Variants of a minibinder against a DUF2505 protein

The starting design is a 70-residue, three-helix minibinder set against a DUF2505 domain-containing protein from Propionibacteriaceae.

Target: MKLDYVHTYAATPEQVVALMRTPEFLDDVAKHAGAVAHTVDVSDEATKLGMTLKVPASLTKFVGQTMRIDQIFRFQAAGADGTVPGTVEVDVPGMPVEVNAAAQLRPEGETTRGLYSGELRVRIPLVGKKVEAQVEPFITDAFDGLERRAADWLAR

Starting design: SQEELERQAKQAAEAAIAQLEKLGPQFFTPEETQAVVDFIRRLAEDPTPKNIELGKGFLILFALAYERNQ

Computed backbone of the complex, before any changes:
């Protein structure tokens, strides 16, 4: 399934990258996503956010009480026009679900337009596309949440 | 233990098949439902650690999709 999101950030591309590398911001993102635990790893190559979420109570004796979602953000050096290219990967360990998106942080005056374009893939024979349609709203909500948390942090 | 983990994971794969057969007609044609059942059954017949985790993952994925559609 194709994914396309457009964000607006009240900051320069460099400031947005700096925000995405701020552990306290990533803590806030995980908290507002409802994570009961999380991990943050910021390196020169990538920012990794792992979130532990509760599973429905009816499933806990079969699969355990929690599941993990791993997100990896990568941003490259700005080009001549100040645009920062990057990637976003989402993986759910033990599940046939992945998201791979290209990112562009384009300067627009004193603001940044974030363009995210990629694919949600559910690797289930025959029915993967139908299941992708059921998962897509959760992916959209996560990207919307990221924009909202970034807006709050950048207004501070 | 490893043996206990394998028993629990096989039980989870069997539970995923049972839940899919119960919930599948709401989302899938009979042919689609059967294809997913066959896929999960193959995972349960070869209970490697990877396939055990995939079986648990299918159960969670279908439960989340079902809740989304309520």
């Amino acid at each position: 399934m194709k994914l396309d999101y457009v964000h607006t950030y009240a900051a320069t591309p460099e400031q947005v990258v700096a925000l995405m590398r701020t552990p306290e911001f990533l803590d806030d993102v995980a908290k507002h996503a409802g994570a009961v635990a999380h991990t943050v790893d910021v390196s020169d190559e990538a920012t990794k956010l792992g979130m532990t979420l509760k599973v429905p109570a009816s499933l806990t004796k079969f699969v355990g009480q929690t599941m993990r979602i791993d997100q990896i953000f990568r941003f490259q050096a700005a080009g001549a026009d100040g645009t920062v290219p990057g990637t976003v990967e989402v993986d759910v360990p033990g599940m046939p679900v992945e998201v791979n998106a290209a990112a562009q942080l384009r300067p627009e005056g004193e603001t940044t337009r974030g363009l995210y374009s990629g694919e949600l893939r559910v690797r289930i024979p025959l029915v993967g596309k139908k299941v992708e349609a059921q998962v897509e709203p959760f992916i959209t909500d996560a990207f919307d949440g990221l924009e909202r948390r970034a807006a709050d942090w950048l207004a501070r | 233990s490893q043996e206990e983990l394998e028993r629990q994971a096989k039980q989870a794969a069997e539970a995923a098949i049972a839940q899919l057969e119960k919930l599948g007609p709401q989302f899938f044609t009979p042919e689609e439902t059967q294809a997913v059942v066959d896929f999960i059954r193959r995972l349960a017949e070869d209970p490697t650690p990877k396939n055990i985790e995939l079986g648990k993952g299918f159960l969670i994925l279908f439960a989340l999709a079902y809740e989304r559609n309520q």

All structures and binding changes here are computed predictions, not experimental observations.

Helix 3 supplies most of the interface, lying among the target's helical Leu59, Phe62 and Val63, its Gly94–Pro96 loop, and the helix bearing Gln134 and Phe138. Helix 2 meets the target from Pro125 to Lys130, while helix 1 touches target Phe62. Each variant is compared with the parent, the best design up to that point.

Ala65→Ile changes a helix 3 residue resting on target Gln134. The variant ranks far better and becomes the parent. Isoleucine keeps that partner, while binder Leu64 gains target Pro56 and binder Leu61 loses target Met95. The larger, branched side chain probably fills space that alanine leaves open.

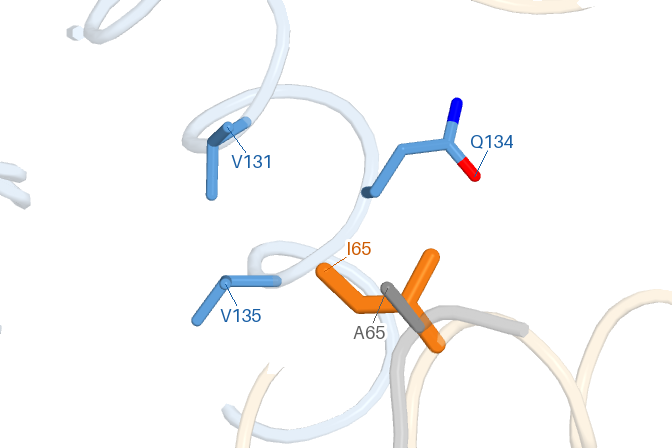
Ala65→Ile beside target Val131, Gln134 and Val135, with the old side chain gray, the new one orange and target residues blue. Here and below, any dashes link polar atoms that lie close in one sampled model; the description keeps to bonds found in a majority of the models.

Next door, Leu64→Thr replaces the leucine lying against target Pro56. Predicted binding is reduced. Threonine touches target Phe138 instead, and binder Ile60 loses target Val55. A short, polar side chain presumably covers this nonpolar patch less well.

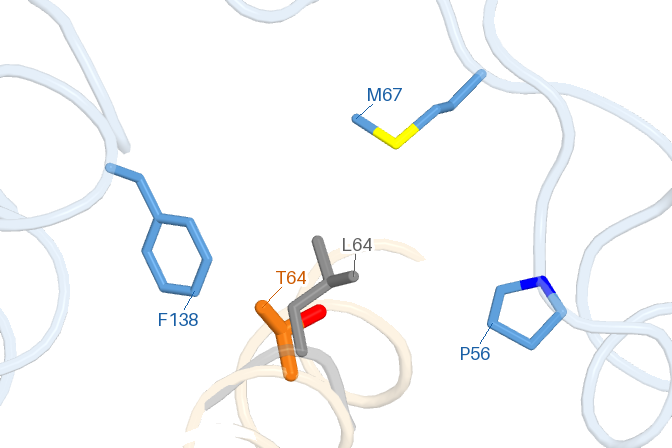
Leu64→Thr among target Pro56, Met67 and Phe138.

Gly57→Gln adds a side chain where helix 3 just grazes target Gly94 and Met95. This ranks far worse. Glutamine makes fuller contact with both, but binder Ile60 loses target Val55, suggesting that the added bulk disturbs the seating of the helix.

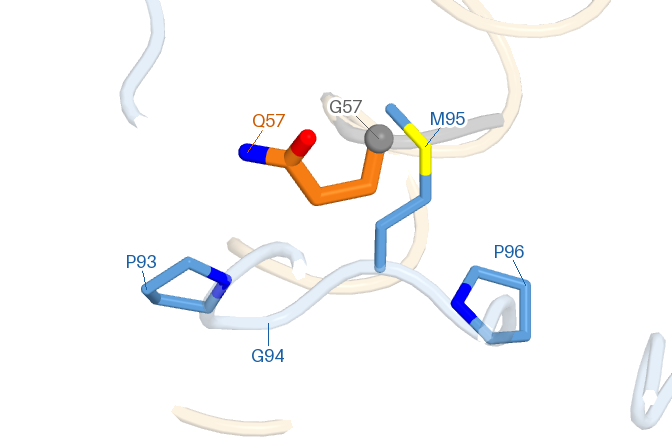
Gly57→Gln at the target's Pro93–Pro96 loop.

Phe58→Tyr and Glu67→Met come together in helix 3, where the phenylalanine touches target Pro96 and Ile124 and the glutamate touches target Pro56. Predicted binding is essentially unchanged, so the parent stays. Both replacements keep those partners, perhaps because tyrosine retains the ring and methionine mimics glutamate's carbon stem.

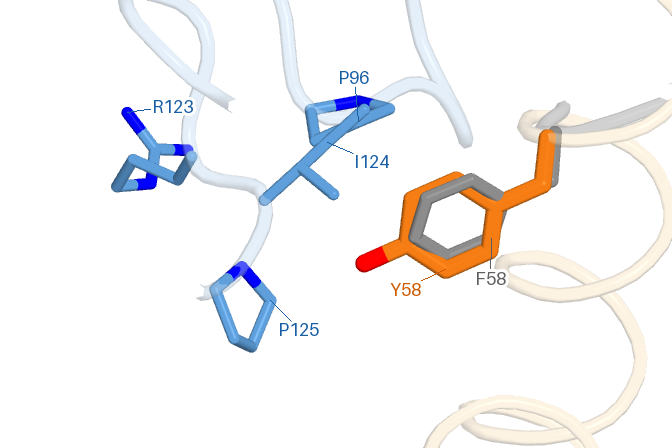
Phe58→Tyr near target Pro96, Ile124 and Pro125.

Phe58→Asp and Glu67→Ser alter the same contacts, with target Pro96 and Ile124 and with target Pro56. The variant is predicted to bind far worse. It cannot be placed reliably on the target, so its contacts are unknown. A charge between nonpolar residues is a plausible cause, though the serine may contribute.

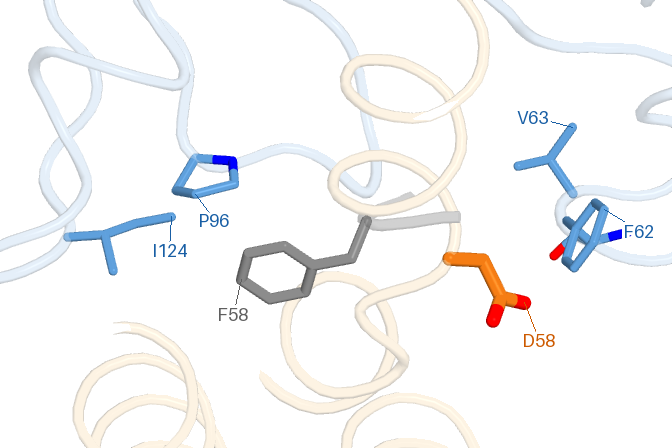
Phe58→Asp with target Phe62, Val63, Pro96 and Ile124.

Leu54→Lys and Leu61→Met replace helix 3 leucines touching target Pro96 and Val97, respectively. The pair ranks about level with the parent and is not kept. Lysine only brushes target Gly94, while methionine reaches target Met95 and Val131. A loss and a gain may be cancelling.

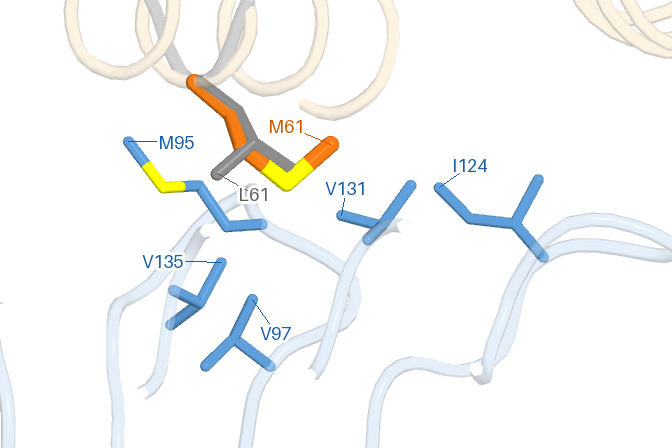
Leu61→Met among target Met95, Val97 and Val131.

Glu53→Ala trims a helix 3 side chain that scarcely reaches target Gly94. Predicted binding holds steady. Alanine is just as marginal a contact, so the carboxylate seems to contribute little.

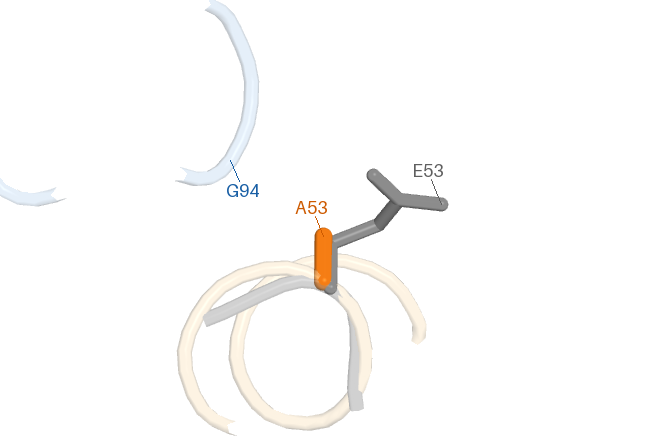
Glu53→Ala beside target Gly94.

In helix 1, Gln11→Ala shortens a residue lying against target Phe62. The ranking hardly moves. Alanine still meets the ring, which suggests that this contact needs no long side chain.

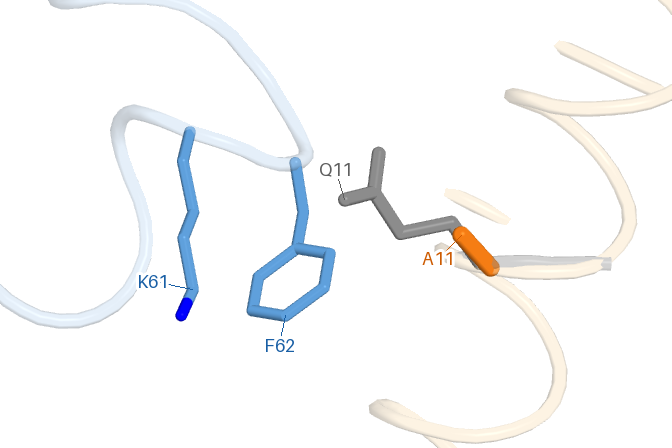
Gln11→Ala near target Lys61 and Phe62.

Gly57→His is paired with Asn69→Val; the glycine skims target Gly94 and Met95, and the asparagine, at the end of helix 3, hydrogen-bonds to target Gln134. Predicted binding is greatly reduced. Histidine presses against the loop and hydrogen-bonds to the backbone of target Pro93, but binder Leu61 loses target Val97, and valine cannot make asparagine's bond. Either mutation could be responsible.

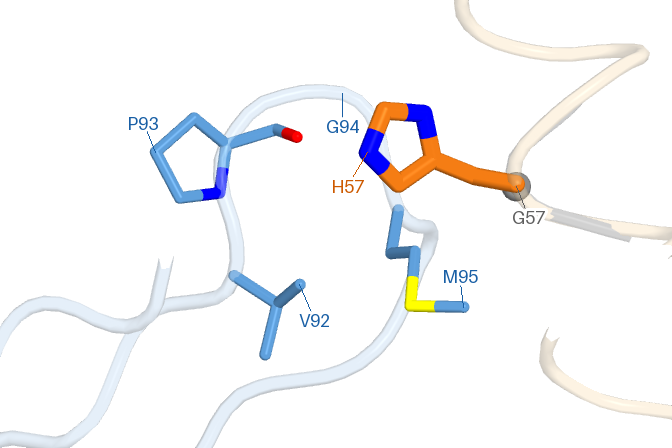
Gly57→His alongside target Val92 through Met95.

Gly57→Asn alone changes that light contact with target Gly94 and Met95. It too ranks far worse. Asparagine contacts both and hydrogen-bonds to the target's Pro93 backbone, while binder Ile60 loses target Met95. All three replacements fit the idea that close approach to this loop matters more than an extra hydrogen bond.

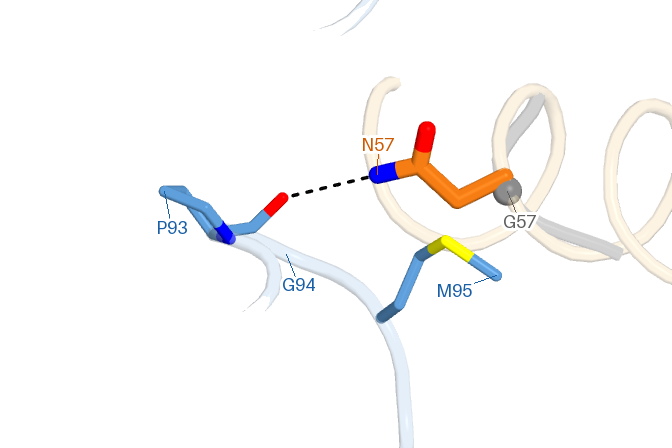
Gly57→Asn beside target Pro93, Gly94 and Met95.

Asn69→Arg exchanges the hydrogen-bonding partner of target Gln134. The variant is predicted to bind worse. Arginine loses the bond and hardly touches the glutamine, so the short amide probably suits the spacing better.

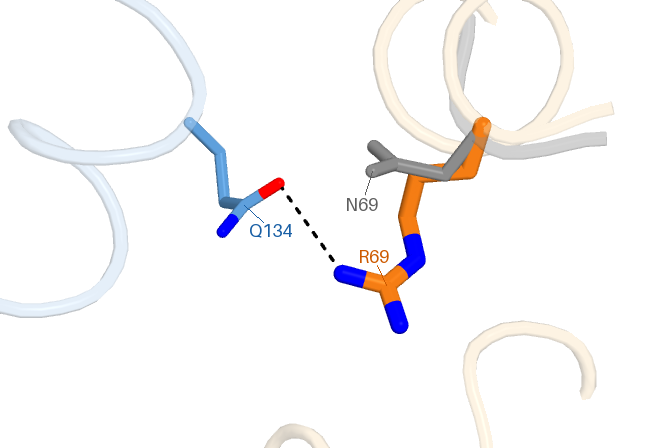
Asn69→Arg near target Gln134.

Phe39→Met in helix 2 and Phe58→Ile in helix 3 remove two rings, the first on target Pro125, the second on target Pro96 and Ile124. Predicted binding is about the same, and neither is kept. Isoleucine gives up target Ile124, but binder Met39 and Phe62 both pick it up, possibly compensating.

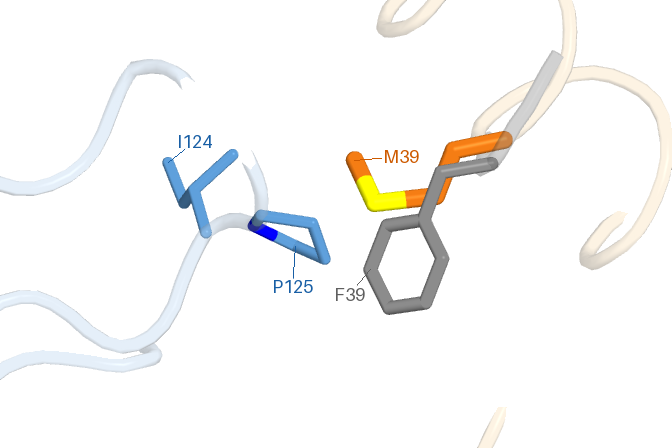
Phe39→Met beside target Ile124 and Pro125.

Phe39→Trp enlarges the ring on target Pro125, while Leu59→Ala cuts back a helix 3 residue touching the target's Leu59, Phe62 and Val63. This ranks better, and both mutations enter the parent. Tryptophan spans target Ile124 and Pro125, while alanine retains only faint contacts. Binder Gln19 now reaches target Leu59, and binder Phe62 reaches target Ile124. Broader loop coverage or relief of crowding could explain the gain, but neither mutation is tested alone.

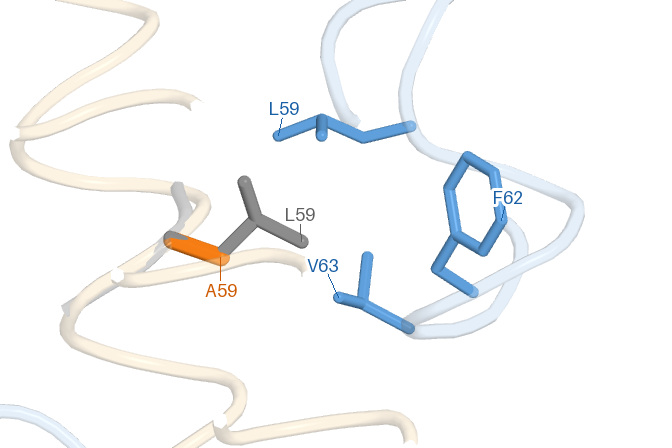
Binder Leu59→Ala facing target Leu59, Phe62 and Val63.

On that background, Phe58→Leu replaces the ring touching target Pro96 and Ile124. Predicted binding is improved, making this the parent. Leucine holds both partners, binder Leu61 regains target Met95, and binder Gln11 gains a hydrogen bond to the backbone of target Lys61. A smaller nonpolar group that still bridges both loops may let the binder settle more snugly.

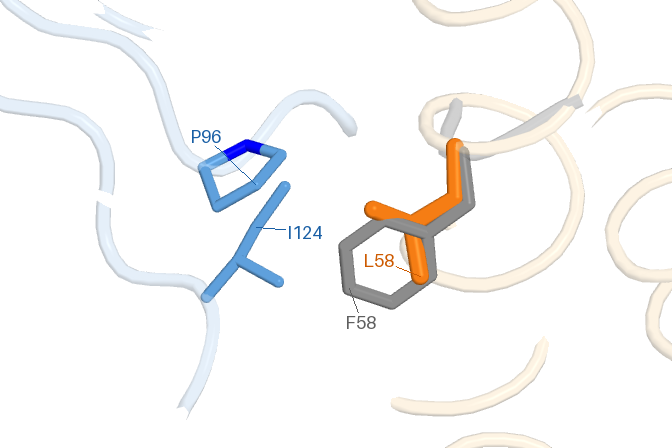
Phe58→Leu with target Pro96 and Ile124.

Phe62→Val and Leu64→Phe change helix 3 residues resting on target Ile124 and Pro56, respectively. The pair ranks far worse. Valine makes no lasting target contact, whereas the new phenylalanine keeps target Pro56 and adds Met67. The lost contact looks the likelier cause, though this pair alone cannot show it.

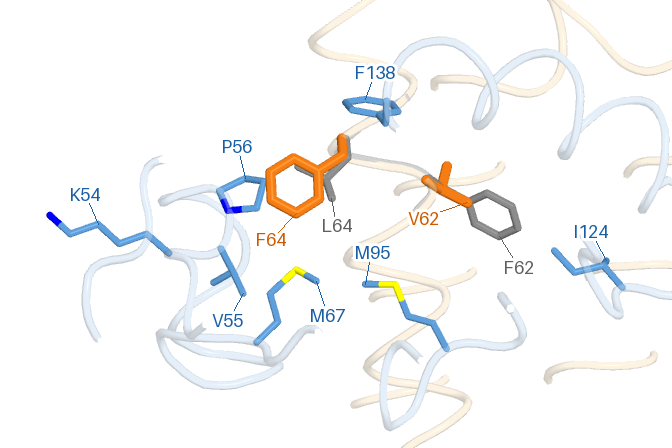
Phe62→Val and Leu64→Phe with target Pro56, Met67, Ile124 and Phe138.

Gln11→Glu comes with Glu53→Asn. The glutamine now hydrogen-bonds to the backbone of target Lys61 and Phe62, while binder Glu53 grazes target Gly94. Predicted binding is effectively unchanged. Binder Glu11 loses those bonds but stays against target Phe62, and binder Asn53 remains peripheral, so the bonds appear to be worth little.

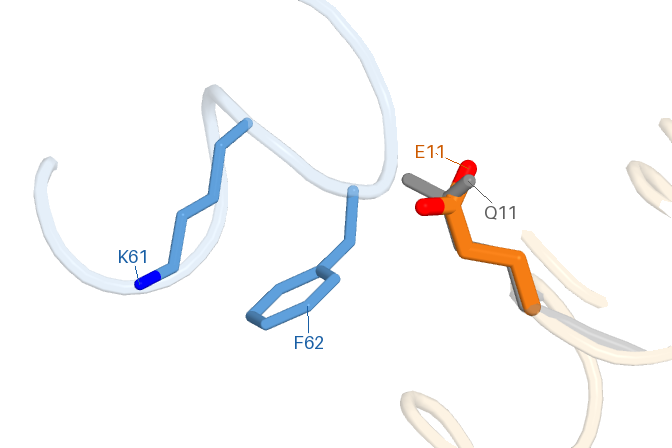
Gln11→Glu beside target Lys61 and Phe62.

Leu64→Phe by itself replaces the leucine on target Pro56. It ranks about even with the parent and is not carried forward. The ring again adds target Met67, without evident benefit. Since it is tolerated, the earlier pair's large drop points to binder Phe62→Val, alone or in combination.

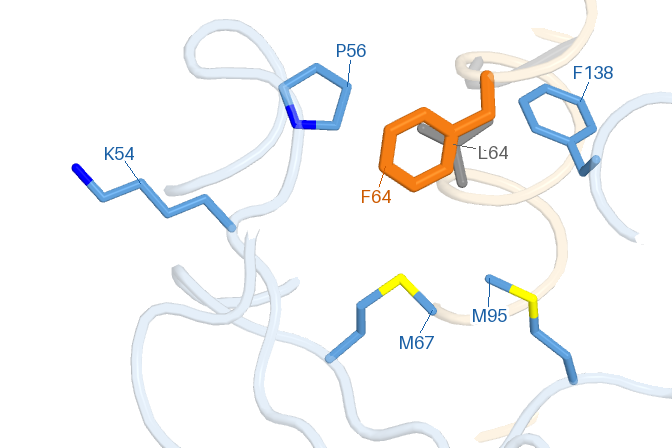
Leu64→Phe among target Pro56, Met67 and Phe138.

Leu5→Lys alters a helix 1 residue with no persistent target contact, and Arg68→His alters a helix 3 residue that lies on target Pro137 and Phe138 and forms a salt bridge with target Asp141. The variant is predicted to bind about as well as the parent. Lysine stays off the interface and histidine keeps only target Phe138, so this salt bridge seems dispensable.

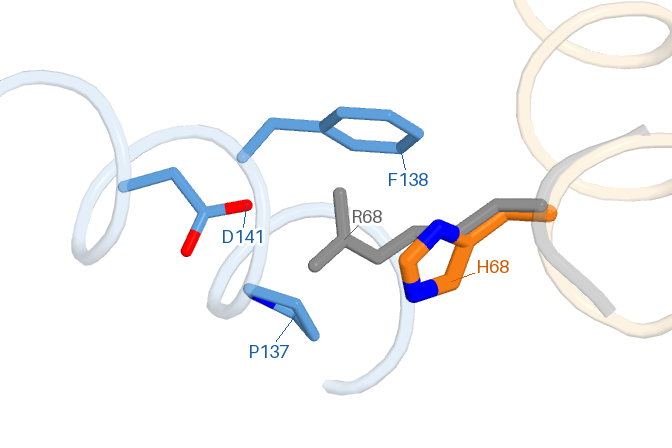
Arg68→His near target Pro137, Phe138 and Asp141.

Glu32→Val is combined with Ile60→Met. The helix 2 glutamate touches target Val127 and forms a salt bridge with target Lys130; the helix 3 isoleucine sits among target Val55, Val63, Met67 and Met95. Predicted binding is reduced. Valine loses the bridge, and nearby binder Phe28 and Val36 lose target Val131 and Ile124, respectively, while methionine keeps isoleucine's partners. A loosened helix 2 is plausible, but a poorer methionine fit cannot be excluded.

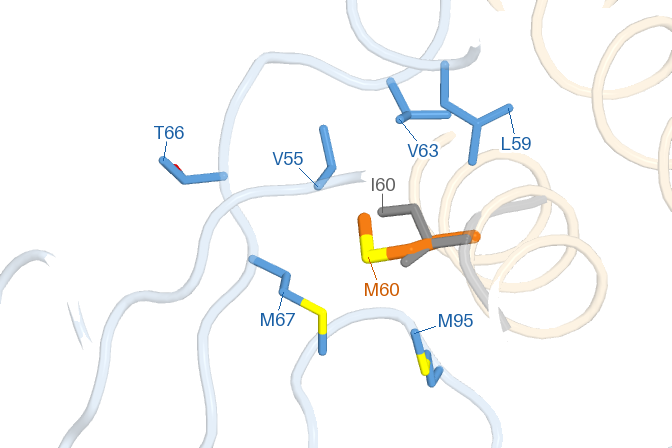
Ile60→Met among target Val55, Val63, Met67 and Met95.

The best design overall carries Ala65→Ile, Phe39→Trp, Leu59→Ala and Phe58→Leu. It ranks far better than the start, and its interface is modelled with confidence.

Final design: SQEELERQAKQAAEAAIAQLEKLGPQFFTPEETQAVVDWIRRLAEDPTPKNIELGKGLAILFALIYERNQ

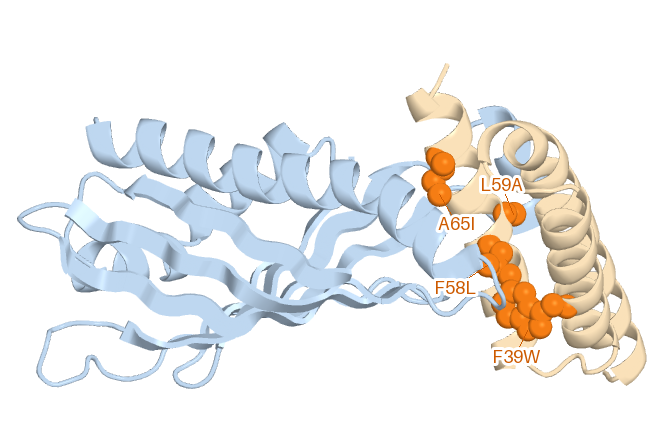
The final complex, with the target pale blue, the binder pale orange and side chains that differ from the start as orange spheres.

For this target, the predictions favor a closely seated, largely nonpolar helix 3. On the binder, that means Ile65 against target Gln134, Leu58 bridging target Pro96 and Ile124, a large side chain such as Phe62 reaching target Ile124, and leucine or phenylalanine at 64 over target Pro56. Binder Ile60 and Leu61 cover the nonpolar surface around target Met95, and binder Trp39 and Ala59 are favored as a pair. Among polar contacts, the predictions support keeping binder Asn69 on target Gln134 and, less certainly, binder Glu32 on target Lys130, whereas binder positions 11, 53 and 68 tolerate the replacements tried.

Above all, they favor leaving binder position 57 as glycine, even where a side chain would add a hydrogen bond. They also argue against a small polar residue at 64 and, on the evidence of paired mutations, against a negative charge at 58 or a short side chain at 62.